# Side-chain swaps in a nanobody against a MerR-type protein

The target was a bacterial HTH merR-type domain-containing protein, possibly just one domain of it.

Target sequence: MAISGSPKKIAQDIADGYQSLTPPGLKQYSAQDLKTILSVLQLVRREIRQIQIPLEDILLIKAKNVKLSRLNQAEMVLRSYCRKKRILL

Starting nanobody, numbered sequentially along the chain: EVQLVESGGGLVQPGGSLRLSCAASGFSIRLLGMAWFRQAPGKEREFVAESRLFSDPDYGASVVGRFTMSRDDSKNTVYLQMNSLRAEDTAVYYCAAGVDPRNRGRADYWGQGTLVTVSS

The two are predicted to dock like this:
Amino acid sequence: MAISGSPKKIAQDIADGYQSLTPPGLKQYSAQDLKTILSVLQLVRREIRQIQIPLEDILLIKAKNVKLSRLNQAEMVLRSYCRKKRILL
Amino acid sequence: EVQLVESGGGLVQPGGSLRLSCAASGFSIRLLGMAWFRQAPGKEREFVAESRLFSDPDYGASVVGRFTMSRDDSKNTVYLQMNSLRAEDTAVYYCAAGVDPRNRGRADYWGQGTLVTVSS
């Protein structure tokens, strides 16, 4: 399965909870596509970390942490898959 | 104080249009999933539309192609443009904030609703 449209959208959908990465889903990607997915995961994570949130806005703080958690979990799955397949990132 | 306030409901003829607004106060919608639901008398609450930070809006099958959801984070407001209205669209329309992406029926906050009546 090749990356459709903007690669960044994969990471955006993961952050929003629309999509997750799984080993079956990853086997359709080329090594280059996997490197691209990692890059956009890191980019979107950085963009979300930069959002300033007042300490009193508990709901927004929770939303940010959930999105970061989804991105971190997706990166962990991707890296584990690449290690098992001996794909150099 | 946390509030979601819907507005824009009213009486409209079949084939007409309405635009609903939902203004949030006491919290920012900036990173939250936002949604519209509706409930007709005697029926269960029905999903209408959902918008998130990055993703395009998603729509219920009964409204896709006729309704458009949008958000303006700078005004802390979401909108529902309803076109080609039908009698079956008659319902109280509710705004929801902090929608669970895995269970749309769960949200952190709900508005009190605005009545839309589609009738000749």
């Amino acid at each position: 399965m090749a990356i459709s449209g903007s690669p960044k959208k994969i990471a955006q959908d993961i952050a929003d909870g629309y999509q997750s990465l799984t080993p079956p889903g990853l086997k359709q990607y080329s090594a280059q596509d996997l490197k691209t997915i990692l890059s956009v995961l890191q980019l979107v994570r950085r963009e979300i970390r930069q959002i300033q949130i007042p300490l009193e806005d508990i709901l927004l703080i929770k939303a940010k942490n959930v999105k970061l958690s989804r991105l971190n979990q997706a990166e962990m799955v991707l890296r584990s898959y690449c290690r098992k397949k001996r794909i150099l990132l | 104080e946390v509030q979601l306030v819907e507005s824009g409901g009213g009486l409209v003829q079949p084939g007409g249009s309405l635009r609903l607004s939902c203004a949030a106060s006491g919290f920012s919608i900036r990173l939250l999933g936002m949604a519209w639901f509706r409930q007709a008398p005697g029926k269960e609450r029905e999903f209408v539309a959902e918008s998130r930070l990055f993703s395009d809006p998603d729509y219920g099958a009964s409204v896709v192609g006729r309704f458009t959801m949008s958000r303006d984070d700078s005004k802390n407001t979401v909108y529902l443009q309803m076109n080609s209205l039908r009698a079956e669209d008659t319902a109280v329309y509710y705004c929801a904030a902090g929608v669970d992406p895995r269970n749309r029926g769960r949200a952190d906050y709900w508005g009190q609703g605005t009545l839309v009546t589609v009738s000749s």

The structures and the effect of each swap were inferred by computation, not measured.

## F54Y

The first mutant added a hydroxyl to F54 in the binder's CDR2. The starting sequence, serving as the template, had no reliable position on the target, so F54 had no known partners. For F54Y, predicted binding was about steady. The mutant was just as hard to place, and the template was kept.

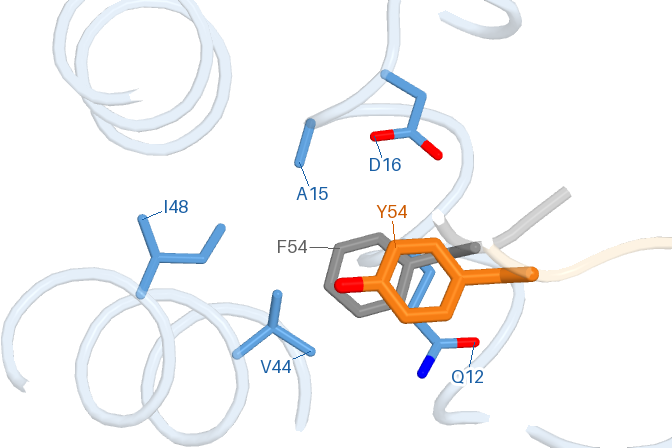
F54Y near target Q12, D16 and V44, with the old side chain gray, the new one orange and target residues blue. Dashes in these pictures mark polar contacts in a single prediction; the description keeps to bonds found in a majority of the models.

## L32M

Binder L32 in CDR1, also without assignable contacts, became a more flexible methionine. After L32M, the predicted affinity was about the same. No dependable pose emerged, and leucine stayed.

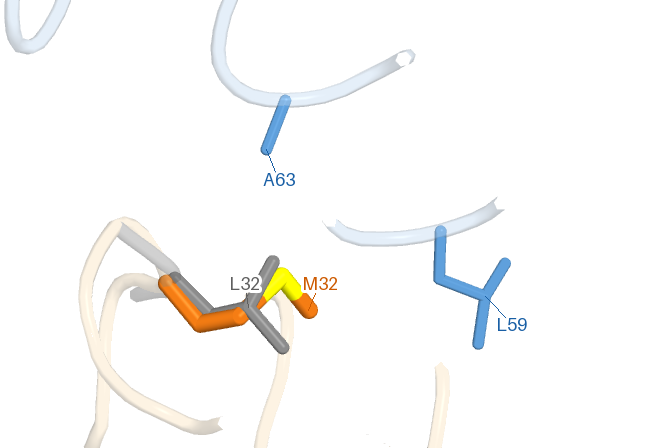
L32M with target L59 and A63.

## D108Y

This swap traded an acid for an aromatic ring in the binder's CDR3, where D108's partners were unknown. Between D108Y and the template, predicted binding was roughly a tie. The complex remained uncertain, and the swap was dropped.

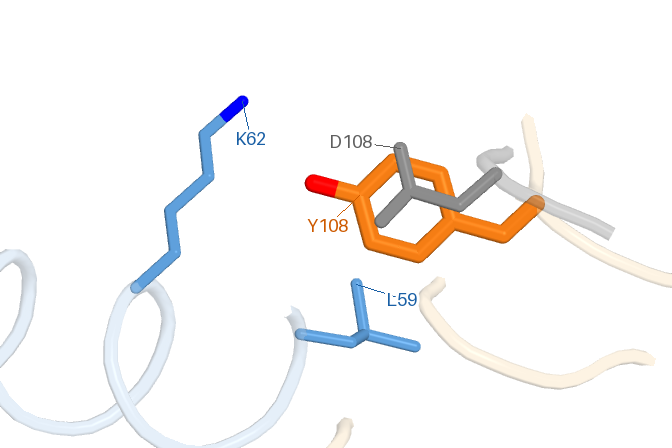
D108Y with target L59 and K62.

## L31D

Binder L31 in CDR1, with no established contacts, became a charged aspartate. With L31D, binding fell, per the model. Losing a hydrophobic side chain may have mattered, but neither complex was reliable enough to show it. Leucine was retained.

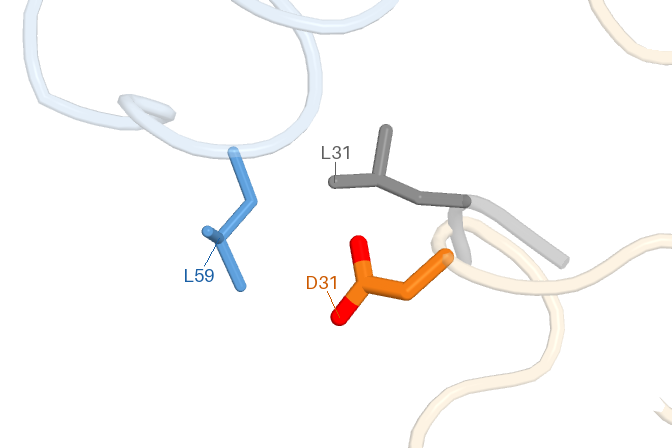
L31D with target L59.

## L32F

Binder L32, whose neighbors were still unknown, was enlarged to phenylalanine. L32F was predicted to be unfavorable for binding and was discarded. There were no trustworthy contacts to explain why.

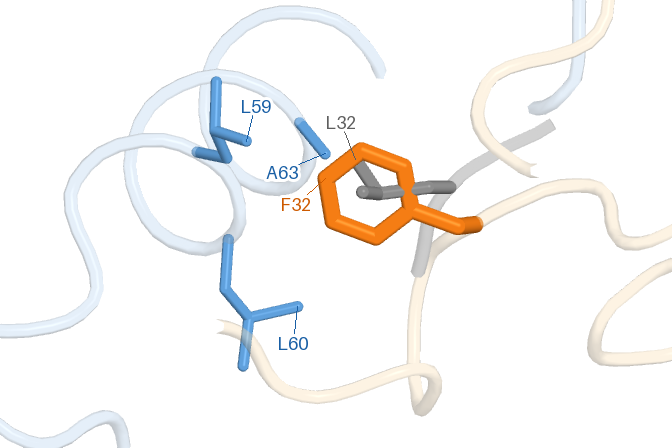
L32F with target L59, L60 and A63.

## S28P

Proline replaced S28, a binder CDR1 residue with no defined partner. For S28P, predicted binding was higher, and the mutant became the template.

The nanobody now took a credible pose, with P28 resting against I51 in a target loop. Proline restricts the backbone and presents a small nonpolar ring, so it may have both steadied CDR1 and suited the isoleucine better than serine had.

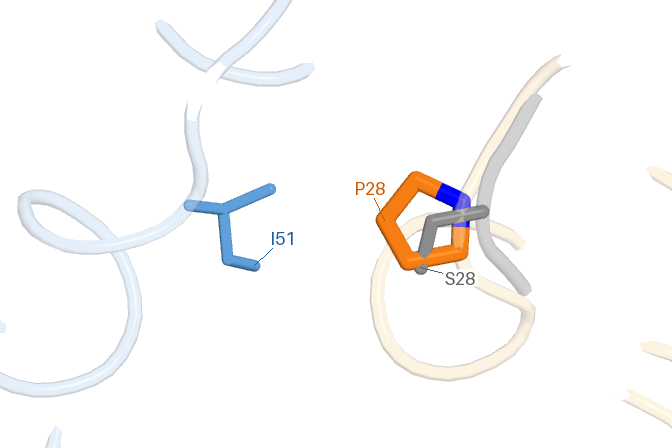
S28P with target I51.

## L31I

In the new template, binder L31 nestled among target I53, L60, K64 and K67, and its backbone hydrogen-bonded to K67. It was swapped for its isomer, isoleucine. After L31I, the predicted affinity was much lower, so leucine stayed.

The mutant had no reliable pose. Isoleucine is similarly hydrophobic but branches closer to the backbone, suggesting that shape mattered here. With aspartate also disfavored earlier, this site seemed to need both leucine's nonpolar character and its geometry.

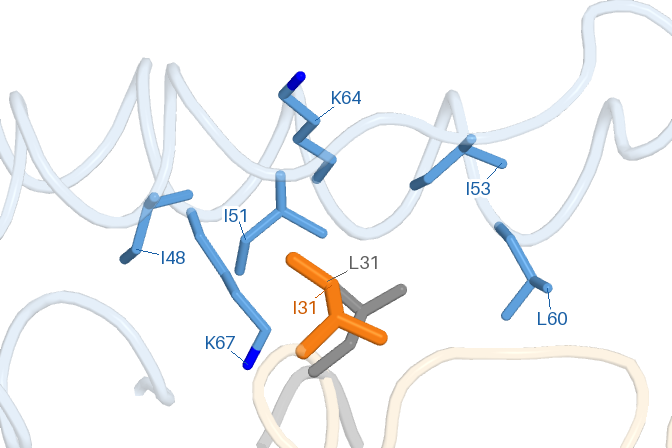
L31I with target I53, L60, K64 and K67.

## R52T

Binder R52 in CDR2 formed a salt bridge with target D13 and lay against Y18, though it also sat near the like-charged K9. Threonine took its place. Between R52T and the template, predicted binding strongly favored the template, which was kept.

The pose became uncertain. A short, neutral side chain could not replace the salt bridge, which probably outweighed any repulsion from the target's lysine.

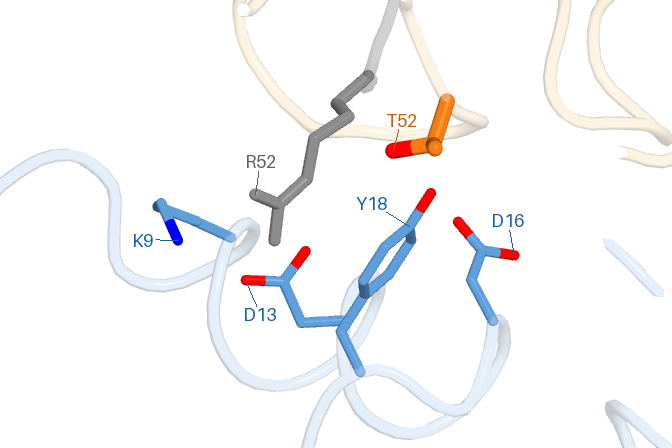
R52T with target K9, D13, D16 and Y18.

## P101M

Binder P101 in CDR3, which leaned on target loop residues G17 and Y18, became methionine. With P101M, binding dropped sharply, per the model, and the swap was rejected.

The nanobody could no longer be placed with confidence. Proline's compact ring likely fitted close to the glycine and tyrosine while stiffening CDR3, two jobs poorly suited to a long, flexible chain.

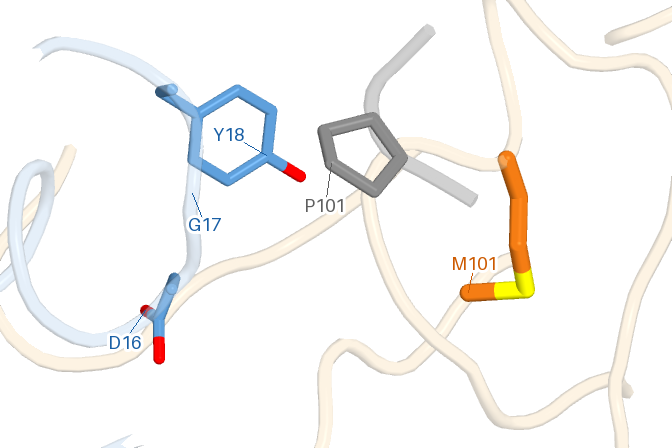
P101M with target G17 and Y18.

## Y109M

Binder Y109 in CDR3 only grazed target L59 and L60 before the swap to methionine. Y109M was predicted to be unfavorable, and tyrosine was retained.

M109 made no lasting contact, and the nanobody shifted. Binder F27 moved from target L60 to L59, while P28 picked up target D57 and L60. Binder V2 lost L60, and L31 lost its backbone hydrogen bond to target K67. The tyrosine may therefore have helped position its neighbors.

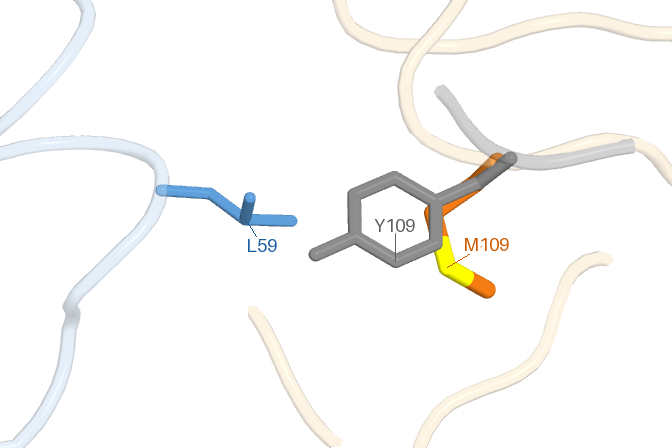
Y109M with target L59.

## F27H

Binder F27 in CDR1, which covered L60 on a target helix, became histidine. For F27H, predicted binding was much lower, and the template stood.

No convincing pose remained. Histidine kept a ring, but a smaller and more polar one, presumably a poor partner for leucine.

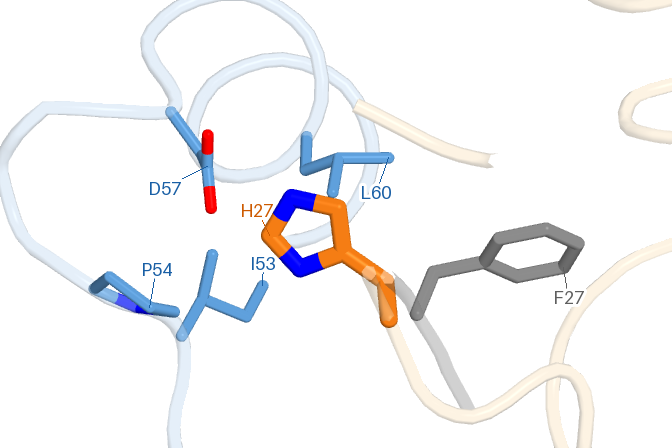
F27H with target I53, D57 and L60.

## F54G

Binder F54 now lay along K8, K9 and Q12 on a target helix, and glycine removed its side chain entirely. After F54G, the predicted affinity was far lower, so the swap was discarded.

The mutant lacked a dependable pose. The ring had probably been useful cover for the nonpolar stems of those long target side chains, and glycine may also have loosened CDR2.

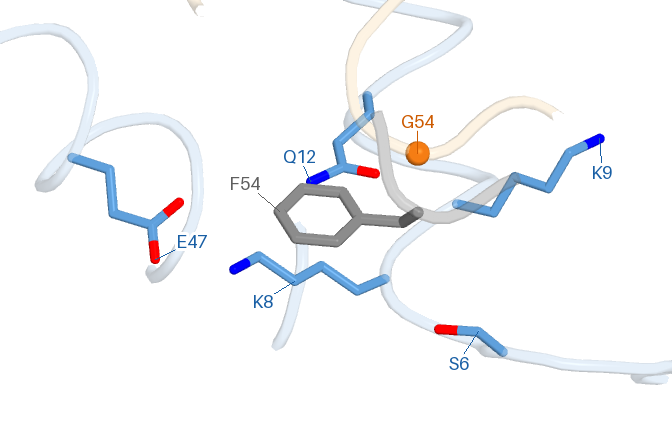
F54G with target K8, K9 and Q12.

## Y109S

Binder Y109, at the edge of target L59 and L60, was shortened to serine. Between Y109S and the template, the predicted advantage went heavily to the template, which remained in place.

The complex was no longer well defined. Serine's hydroxyl and methionine's hydrophobic chain had each fallen short, suggesting that the aromatic ring mattered, although its slight direct contact did not explain so large a loss.

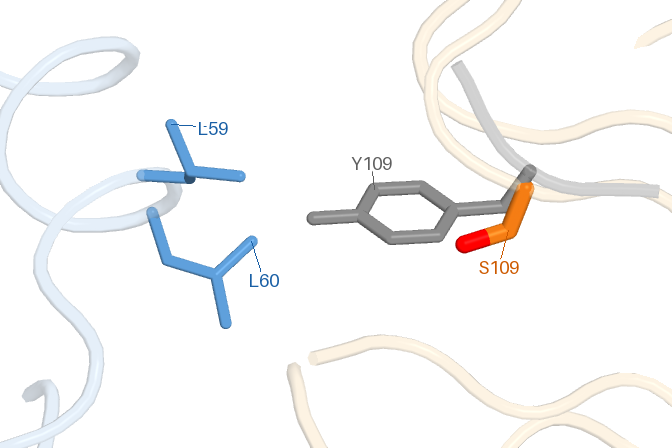
Y109S with target L59 and L60.

## L53K

Binder L53 in CDR2, which touched target Q12, became lysine. With L53K, binding rose, per the model, and this mutant became the template.

K53 still rested against Q12, and neighboring binder R52 gained contact with target D16. Lysine may have preserved leucine's packing while adding a charged tip better suited to this polar surface. It formed no salt bridge, however, so the contacts explained the gain only in part.

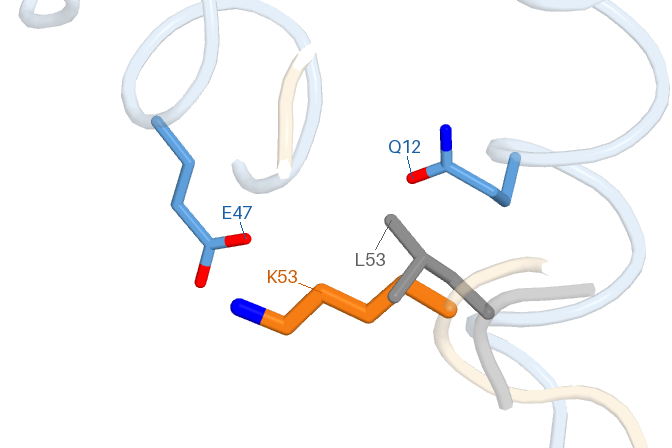
L53K with target Q12 and E47.

## F54Y with S28P+L53K in place

Binder F54, still lying along target K8, K9 and Q12, again became tyrosine. This time F54Y was predicted to be strongly favorable, and it was carried into the template.

Y54 kept target K8 and Q12, gave up K9, and reached the helical residues V44 and E47, hydrogen-bonding to E47. The ring likely preserved the packing that glycine could not supply, while the hydroxyl added a polar anchor. The same swap had made little difference at the start, perhaps because that anchor helped only once the nanobody was well seated.

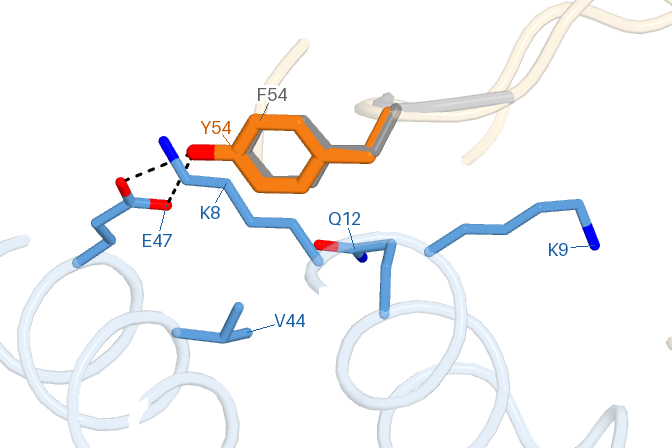
F54Y with target K8, Q12, V44 and E47.

## G98E

Binder G98 in CDR3, which had no consistent contact with the target, became glutamate. For G98E, predicted binding was far lower, and glycine stayed.

E98 did form a salt bridge with target K67, and the backbone of binder E1 hydrogen-bonded to target D57. However, binder R30 lost its hydrogen bond to target Q12, and R52 lost its packing against target D16. Making room for a side chain may have disturbed the fit enough to outweigh the new charge pair.

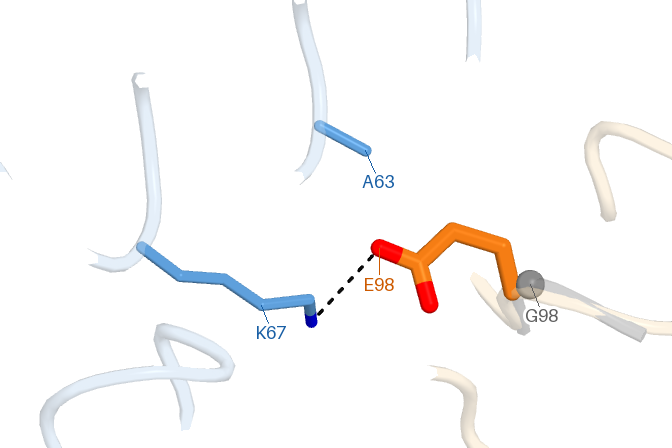
G98E with target A63 and K67.

## L32F with S28P+L53K+F54Y in place

Binder L32, now just brushing target L60 and A63, again became phenylalanine. After L32F, the predicted affinity was about the same, and the template was kept.

F32 packed against both residues. Binder R30 gained contact with target I51 and L31 gained a backbone hydrogen bond to target K67, but binder R52 lost its packing against target D16. These changes may have offset one another. Here, as in the starting sequence, the larger side chain brought no predicted benefit.

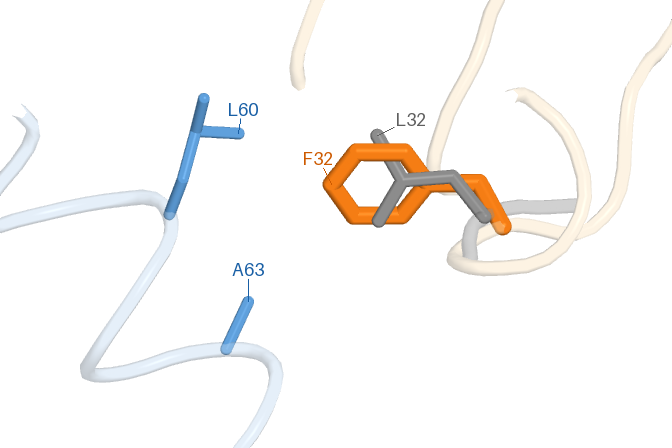
L32F with target L60 and A63.

## The resulting design and what the predictions favored

The best design carried S28P+L53K+F54Y. Its modelled interface was confident, and its predicted binding was far better than that of the starting nanobody.

Final sequence: EVQLVESGGGLVQPGGSLRLSCAASGFPIRLLGMAWFRQAPGKEREFVAESRKYSDPDYGASVVGRFTMSRDDSKNTVYLQMNSLRAEDTAVYYCAAGVDPRNRGRADYWGQGTLVTVSS

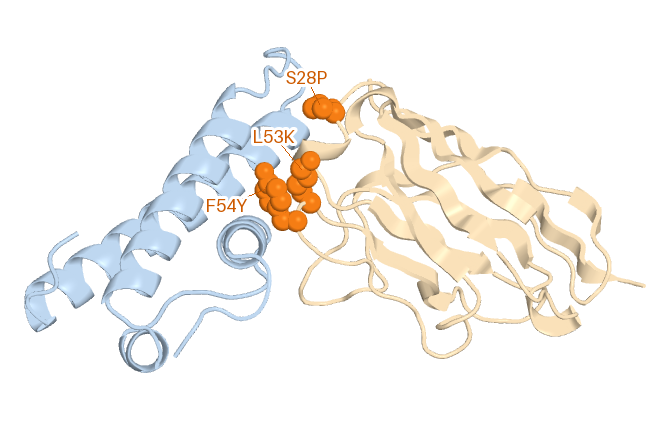
The final complex, with the target pale blue, the binder pale orange and the side chains changed from the start shown as orange spheres.

On the target's hydrophobic patch, the predictions favored nonpolar side chains of particular shapes. Binder F27 and Y109 met target L60 with aromatic rings, joined by framework V2. Binder P28 sat on target I51, and L31 fitted among target I51, K64 and K67.

On the more polar side, they favored long charged residues and a ring able to hydrogen-bond. Binder R52 paired with target D13 and D16, K53 lay against target Q12, and Y54 bridged target K8 and Q12 to V44 and E47. Binder P101 gave compact cover to target G17 and Y18. Binder R30 bonded to target Q12 and E47, and E50 to target Y18, though neither binder position was tested by a swap.

The predictions argued against losing the binder's aromatic rings at 54 and 109, the arginine at 52 or the proline at 101. They also disfavored histidine at 27, isoleucine or aspartate at 31, and glutamate at 98, and gave no reason to enlarge 32. New contacts were most promising when they left the existing fit intact.